A protein surface that mixes hydrophobic side chains with charged groups and exposed backbone poses a double problem. A binder gains by covering the nonpolar patches, but every polar group it shields from water needs a new partner. The site considered here, assembled from helices, strands and loops, lies on an archaeal nucleoside 2-deoxyribosyltransferase, and the binder is a nanobody. All structures and binding outcomes are computed; none is measured.

Target sequence: MKIYLAGKLGTESEKERLLKIDLLCKSIGLDTFLPHRDVGICRGIDDVERVFHGDIIEGFNECDLVIASLDGLNVGSGTAWELGYAYAKGIPSIGLKIDEPVEEAIEYLSAIVIGSMPIVRSLEELKNKIIEILNLKV

Starting nanobody: QVQLQESGGGLVEAGGSLRLSCLGSGLVSGLLIRGWFRQAPGKEREFVASILVGSGITNYADSVKGRFTISRDNAKNTVYLQMSSLKPEDTAVYYCAGRDLRGTDVWGQGTQVTVSS

The two are predicted to dock like this:
């Protein structure tokens, strides 16, 4: 199972949120693609082609699931683009928003993000959701 | 609304082969996993095979392992079940299914497979 980790990467706090999701996925035996680890951050115009190709072409290749870190005061343009791309390709997404209820963040998340995916409120809820959906045998 | 439709069922002799298709229509985004189940007369529905839509990772019931192969064609939104070395005990109605992230299962109407001895 291949999981694309989407989220803002501009601050250490934002990177730490994604790292916690990565560690959760690894704790249950799941492979992840983490953009800042696996491709690196765009530091200027010379990085644009490498980052786009690494994240979108390589990162989404045979991807089963997107997990998006949605904490903070906006989704971020790169994350929003990735979520739209995943939706068009039929790749399911789960949002994680710990810092406040979705109902209080509608302006920041937009109806498009909220309407296109389930959003969970904790790492434990995220873990339980992933385990549940992988058990098709029932 | 997502809808699944099976095709390819029929009558086949023991030892023969048959290929089932499961065409998806409607908004199929969000189906993480798709699979096949079967139900023989007087028995409970049982798992046959599953496939992760993105990576193509498969899982099989022990009773069909080595004889059946699940595959997908994402461009056609279709999942297949290639059945080989068929036995009379494989006689059942075969259902395709999918599960989304909300835990909602989507089922086809079923297709009859009959294996004669």
């Amino acid at each position: 199972m291949k999981i694309y980790l989407a989220g803002k990467l501009g601050t250490e706090s934002e990177k730490e949120r994604l790292l916690k999701i990565d560690l959760l996925c690894k704790s249950i035996g799941l492979d992840t693609f983490l953009p800042h680890r696996d491709v690196g951050i765009c530091r200027g115009i010379d990085d644009v082609e490498r980052v786009f190709h690494g994240d979108i072409i390589e990162g989404f290749n045979e991807c089963d699931l997107v997990i998006a870190s949605l904490d903070g005061l906006n989704v971020g343009s790169g994350t929003a683009w990735e979520l739209g791309y995943a939706y068009a390709k039929g790749i399911p997404s789960i949002g994680l928003k710990i810092d406040e209820p979705v109902e209080e963040a509608i302006e920041y998340l937009s109806a498009i993000v909220i309407g296109s995916m389930p959003i969970v409120r904790s790492l434990e809820e995220l873990k339980n959701k992933i385990i549940e959906i992988l058990n098709l045998k029932v | 609304q997502v809808q699944l439709q099976e095709s390819g069922g029929g009558l086949v002799e023991a030892g023969g082969s048959l290929r089932l298709s499961c065409l998806g229509s409607g908004l199929v985004s969000g189906l993480l996993i798709r699979g096949w189940f079967r139900q023989a007369p007087g028995k409970e529905r049982e798992f046959v095979a599953s496939i992760l839509v993105g990576s193509g990772i498969t899982n099989y019931a022990d009773s069909v392992k080595g004889r059946f192969t699940i595959s997908r064609d994402n461009a056609k939104n279709t999942v297949y079940l290639q059945m080989s070395s068929l036995k009379p005990e494989d006689t059942a109605v075969y259902y395709c299914a999918g599960r989304d992230l909300r835990g909602t299962d989507v089922w086809g109407q079923g297709t009859q497979v009959t294996v004669s001895s």

Residues are numbered sequentially along each chain, not by an antibody scheme. Every change is to the binder, and each variant is built from and compared with the incumbent, the best design so far.

R102Y is flagged as probably tighter in predicted binding than the starting design. With Arg102 in CDR3, the binder cannot be placed reliably, whereas Tyr102 rests against target Met117 and Pro118. An aromatic ring plausibly suits these nonpolar neighbors better than a charged guanidinium group. The variant becomes the incumbent.

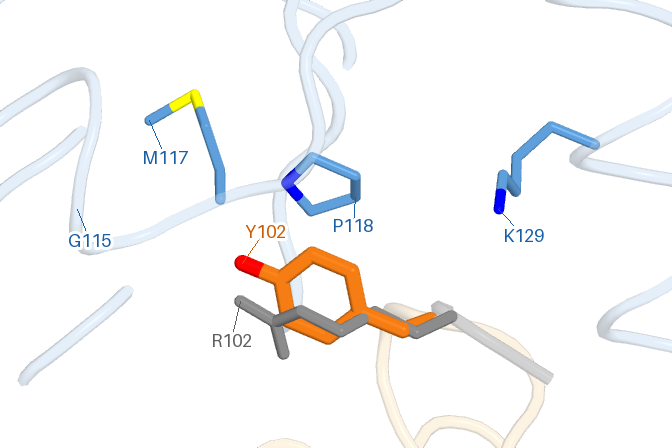
R102Y is shown with the old side chain in gray, the new one in orange, and target Gly115, Met117, Pro118 and Lys129 in blue. Dashes in these pictures mark polar contacts in a single prediction; the description keeps to bonds found in a majority of the models.

Under S55L, predicted affinity falls sharply. The incumbent's Ser55, in CDR2, hydrogen-bonds to target Asp64 through both backbone and side chain. Leucine has no hydroxyl to offer and would bring hydrocarbon bulk up to a carboxylate, which may explain why the variant has no dependable binding geometry. Serine stays.

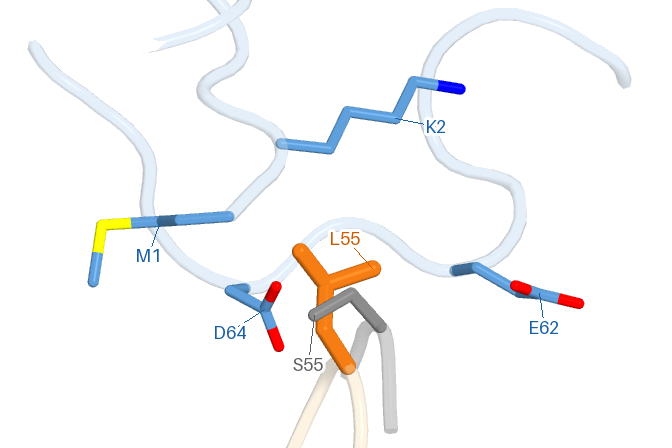
S55L is shown with target Met1, Lys2, Glu62 and Asp64.

On this prediction, V53W with G103L would make binding stronger. In CDR2, Trp53 only grazes target Asp64, as valine does. In CDR3, Leu103 reaches the target helix at Glu132 and Ile133, where glycine has no lasting contact. Binder Leu32 also shifts from target Asp64 to Leu65, and framework Phe37 gains target Lys137 and Val138. The new leucine packing is an attractive explanation, but neither change is tested alone. Both are kept.

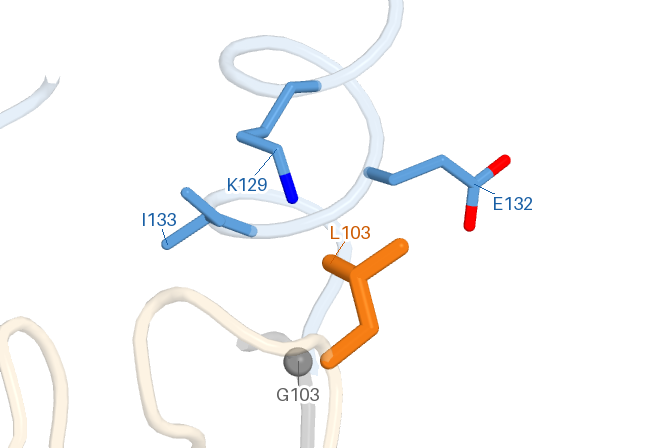
G103L is shown with target Lys129, Glu132 and Ile133.

With L101A, the modelled binder may well hold the target more avidly. In CDR3, Leu101 touches target Pro92, Ser93, Ile94 and Pro118; alanine retains only Pro118, along with the backbone hydrogen bond to target Lys129. Meanwhile, binder Phe47 picks up target Lys137, and binder Tyr102 renews its packing against Met117. A smaller side chain may let the surrounding interface settle better. Alanine is carried forward.

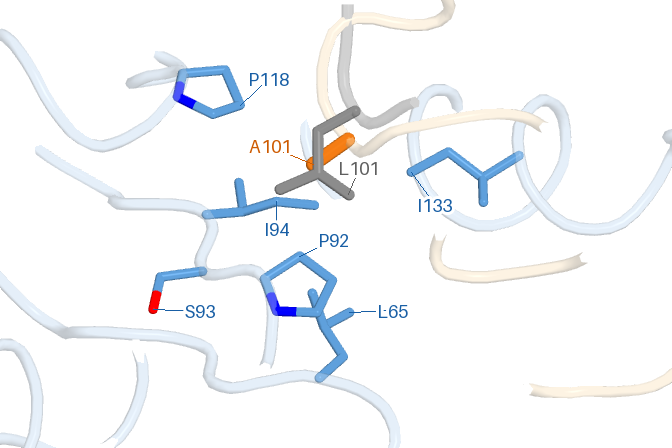
L101A is shown with target Pro92, Ser93, Ile94 and Pro118.

G30R, L32I and I57S together are flagged as probably indistinguishable from the incumbent in predicted binding. In CDR1, Arg30 lies against target Tyr87, replacing glycine's glancing contacts with Gly90 and Pro92. Binder Ile32 keeps target Pro92 and Ile133 but gives up Met1 and Leu65, and CDR2 position 57 loses a faint contact with Met1. Gains and losses may cancel, and the incumbent stands.

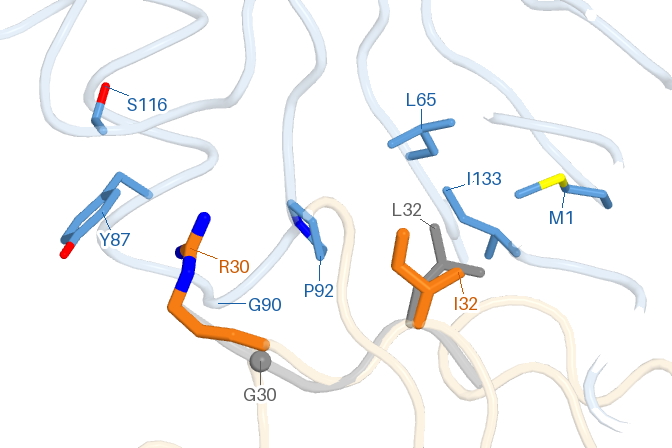
L32I and G30R are shown with target Met1, Leu65, Tyr87, Pro92 and Ile133.

Under G54W, computed affinity drops steeply. In CDR2, Gly54 makes a backbone hydrogen bond to target Asp64. Tryptophan preserves it, packs against target Glu62, Cys63, Asp64, Gly90 and Ile91, and bonds to the Gly90 backbone. However, neighboring binder Ser55 loses its backbone-to-backbone hydrogen bond with target Glu62. The added packing apparently cannot repay a disturbed loop, so glycine stays.

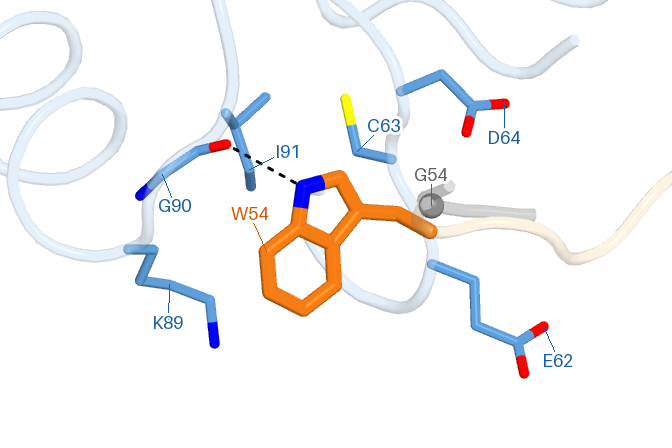
G54W is shown with target Glu62, Cys63, Asp64, Gly90 and Ile91.

On this prediction, L52N, S55R and Y102V would make binding much weaker, and no reliable complex emerges. In the incumbent, Leu52 covers target Met1 and Asp64, Ser55 bonds to target Glu62 and Asp64, and Tyr102 adds a bond to the target's Met117 backbone to its packing. Altering all three disturbs both CDR2 and CDR3, so the blame cannot be divided. None is kept.

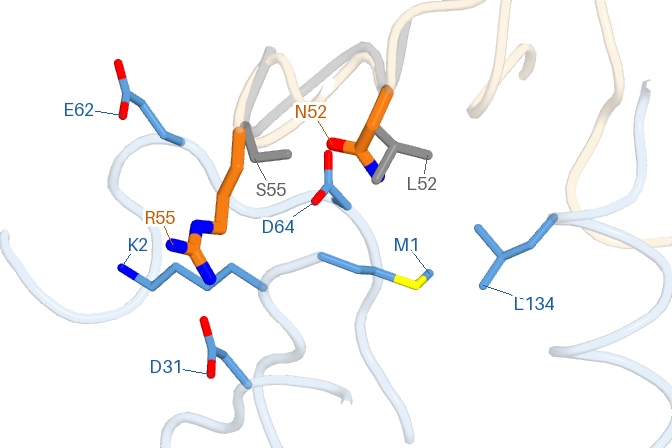
S55R and L52N are laid onto the incumbent's pose near target Met1, Glu62, Asp64 and Leu134.

With S29R, the modelled binder may well bind about as before. Ser29 in CDR1 touches target Tyr87, while arginine finds no consistent partner. That serine contact therefore seems to contribute little, and the incumbent is unchanged.

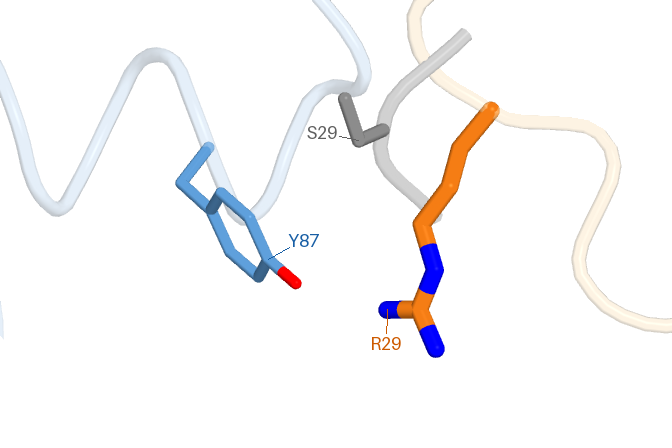
S29R is shown with target Tyr87.

I33F is flagged as probably looser than the incumbent in the computed complex. Either side chain at this CDR1 position meets target Leu136. With phenylalanine, however, binder Phe37 and Phe47 lose target Lys137 and binder Arg99 loses Leu136, although binder Leu32 gains target Asp64. The larger ring may push the target's C-terminal tail away from its other partners. Isoleucine stays.

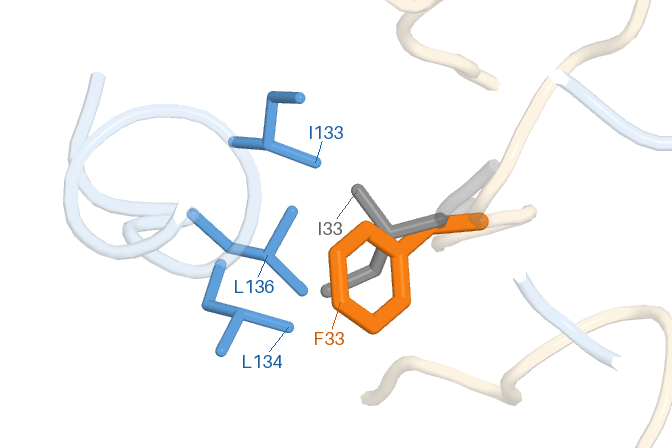
I33F is shown with target Ile133, Leu134 and Leu136.

Under S29G and G98S, expected affinity goes down. Binder position 29 trades packing against target Tyr87 for a brush with Gly90, while CDR3 position 98 has no persistent target contact in either form. The contacts do not explain the loss, since S29R also gives up Tyr87 without evident cost. Both changes are dropped.

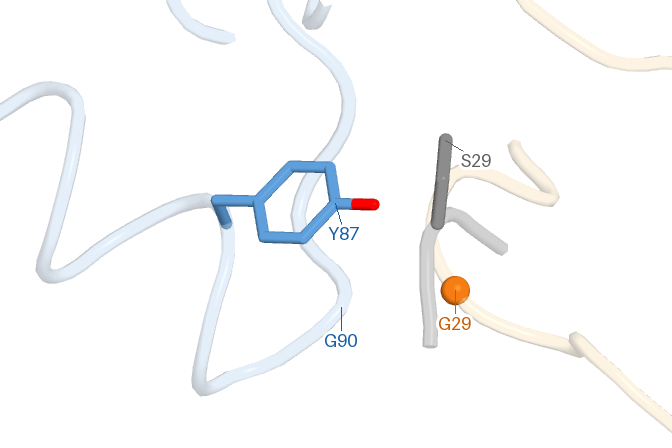
S29G is shown with target Tyr87 and Gly90.

On this prediction, G30R, L32I and T104R would make binding stronger. Binder Arg30 again lies against target Tyr87 and now also hydrogen-bonds to its backbone, a reach glycine lacks. Binder Ile32 again keeps target Pro92 and Ile133 while releasing Met1 and Leu65. Neither threonine nor arginine at CDR3 position 104 steadily touches the target. The advantage over the earlier G30R and L32I combination could come from retaining binder Ile57 or from an indirect effect of Arg104. All three changes enter the incumbent.

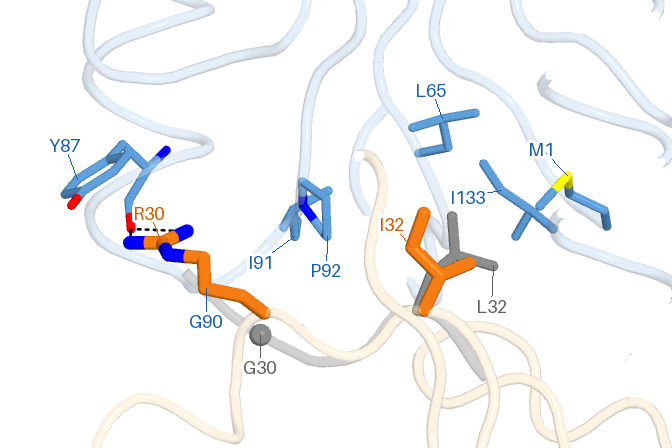
L32I and G30R are shown with target Met1, Leu65, Tyr87, Pro92 and Ile133.

With G54L, the modelled binder may well bind less avidly. Leucine packs against target Asp64 and Ile91 but forfeits glycine's backbone bond to Asp64, and binder Leu52 loses target Leu134. As with tryptophan, the bond from binder Ser55 to target Glu62 disappears, suggesting that bulk here distorts the CDR2 backbone. Glycine is retained.

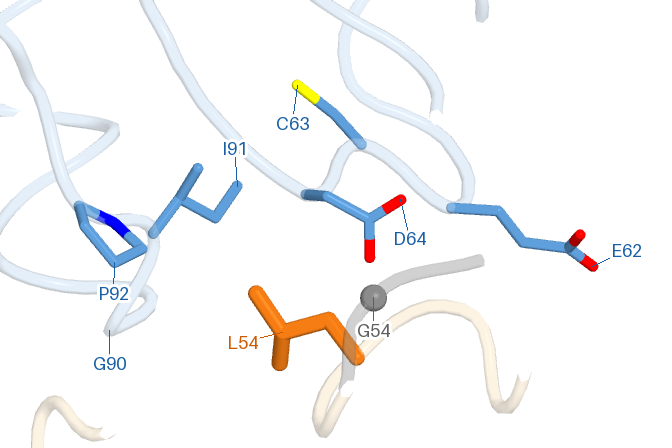
G54L is shown with target Glu62, Asp64 and Ile91.

Y102W is flagged as probably indistinguishable from the incumbent in predicted affinity. Tryptophan lacks tyrosine's hydrogen bond to the target's Met117 backbone, but still covers Met117 and Pro118 and extends to Ser116. Either the bond matters little or the broader ring compensates. Tyrosine stays.

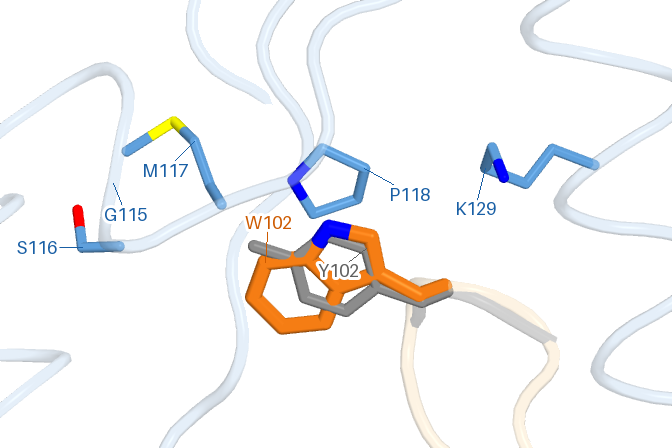
Y102W is shown with target Ser116, Met117 and Pro118.

Under G35S and L103E, predicted affinity goes far down. CDR1 position 35 only skims target Leu136 in either form. Binder Glu103 keeps leucine's contacts with target Lys129 and Glu132 and forms a salt bridge to the lysine, but loses Ile133. Binder Arg99 gains a salt bridge to target Glu132, while binder Leu52 loses Leu134. The ion pairs may fail to repay desolvation and lost hydrophobic packing, though G35S could share the blame. Neither change is kept.

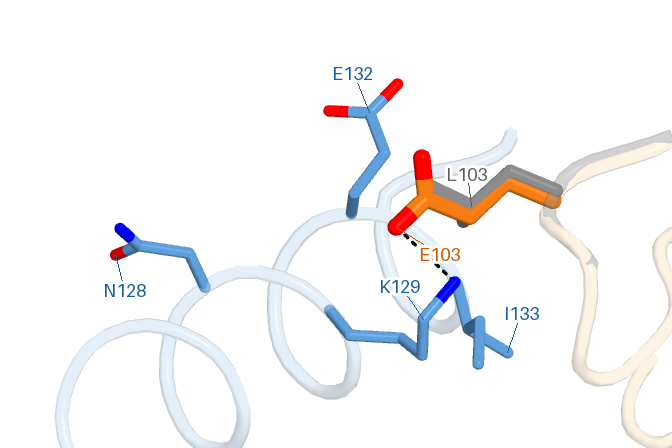
L103E is shown with target Lys129, Glu132 and Ile133.

On this prediction, R99Y with Y102M would make binding far weaker. The incumbent's Arg99, in CDR3, hydrogen-bonds to the backbone of target Glu132 and Asn135 and lies along Ile133 and Leu136. Tyrosine cannot reproduce arginine's spread of donors, and methionine removes the ring facing target Met117 and Pro118. Either loss could explain why the variant cannot be placed with confidence. The incumbent remains.

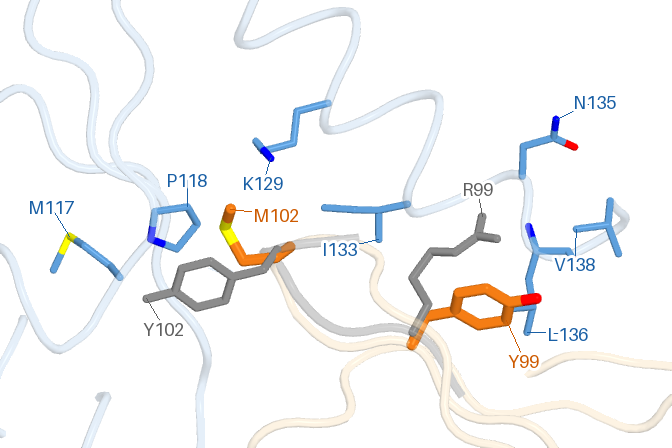
Y102M and R99Y are laid onto the incumbent's pose near target Met117, Pro118, Ile133, Asn135 and Leu136.

With R30L and L103Y, the modelled binder may well bind much less avidly. Binder Leu30 touches target Gly90, surrendering arginine's packing and hydrogen bond at Tyr87. Binder Tyr103 keeps target Glu132 and Ile133 but loses Lys129. A missing donor and an ill-fitting ring are both plausible causes, and the pair is discarded.

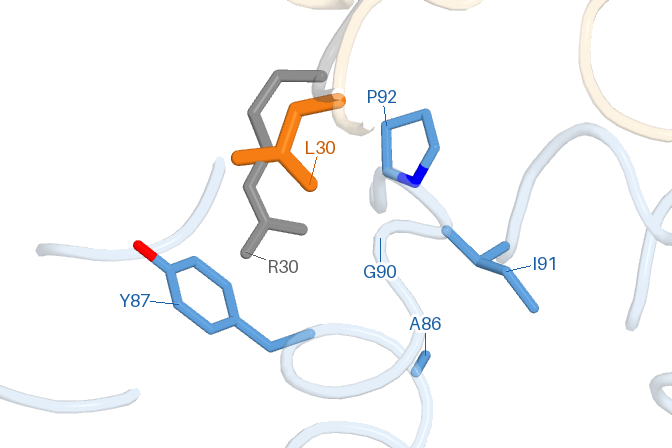
R30L is shown with target Tyr87, Gly90 and Pro92.

I33A, N59V and R99K are flagged as probably far looser than the incumbent in predicted binding. Binder Ala33 and Lys99 still reach target Leu136, but lysine lacks arginine's bonds to the target backbone and its contact with Ile133. Binder Phe37 loses target Leu136, and binder Leu52 loses Leu134; CDR2 position 59 has no stable contact before or after. Charge alone may be insufficient at position 99, although the accompanying changes prevent a firm conclusion. None is adopted.

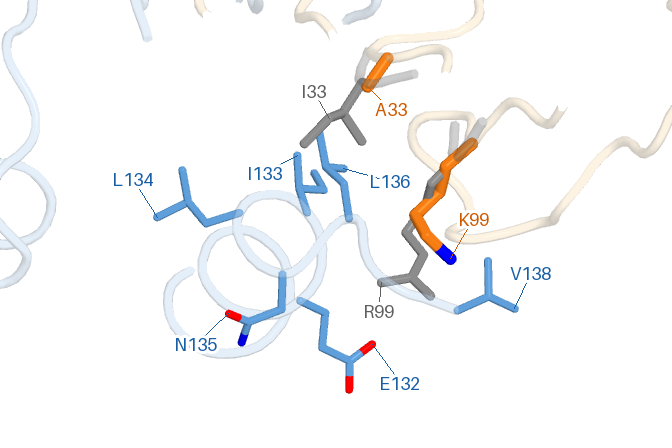
R99K and I33A are shown with target Glu132, Ile133, Asn135 and Leu136.

Under I33Y, W53D and G54E, computed affinity falls greatly, and the binder's placement becomes uncertain. Tyrosine enlarges the side chain facing target Leu136. The CDR2 changes put carboxylates where the incumbent grazes and hydrogen-bonds to target Asp64, itself negatively charged. Crowding and repulsion are reasonable but unseparated explanations, and the incumbent stands.

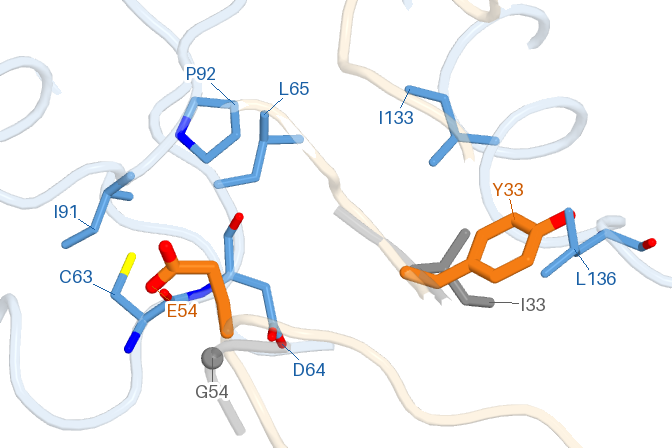
G54E and I33Y are laid onto the incumbent's pose near target Asp64, Ile91, Ile133 and Leu136.

The best design overall thus carries G30R, L32I, V53W, L101A, R102Y, G103L and T104R. It is predicted to bind far better than the starting nanobody, with a confidently modelled interface.

Final sequence: QVQLQESGGGLVEAGGSLRLSCLGSGLVSRLIIRGWFRQAPGKEREFVASILWGSGITNYADSVKGRFTISRDNAKNTVYLQMSSLKPEDTAVYYCAGRDAYLRDVWGQGTQVTVSS

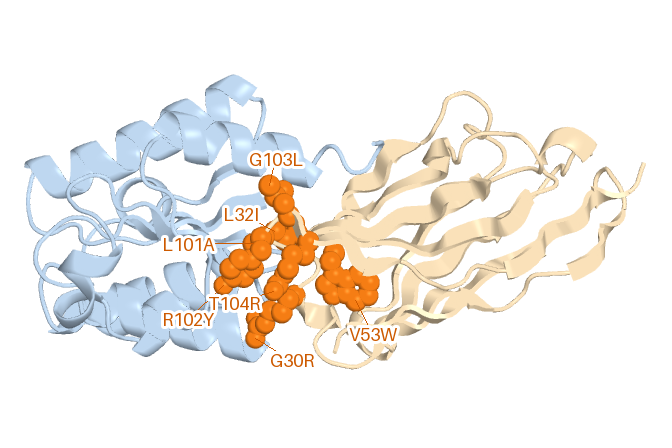
The whole final complex is shown with the target in pale blue, the binder in pale orange, and side chains that differ from the start as orange spheres.

The predictions favor a binder that combines a compact polar loop with fitted hydrophobic packing. In CDR2, Gly54 and Ser55 supply hydrogen bonds to the target's Glu62 and Asp64 segment, while Leu52 covers target Met1 and Leu134. In CDR3, they favor a small residue at 101, tyrosine or tryptophan at 102 against target Met117 and Pro118, and leucine at 103 against the helix bearing Ile133. Binder Ile32 meets target Pro92 and Ile133, and binder Ile33 and Phe37 hold the target's tail around Leu136. Arginines at binder positions 30 and 99 both pack and bond to the target backbone, though the evidence for them, as for positions 32 and 103, comes only from combined changes.

The predictions disfavor bulk at binder positions 54 and 55, aromatic rings at 33 and, less certainly, acidic side chains facing target Asp64 or replacing binder Leu103. On this surface, added contacts offer little expected benefit when they displace backbone hydrogen bonds or packing already in place.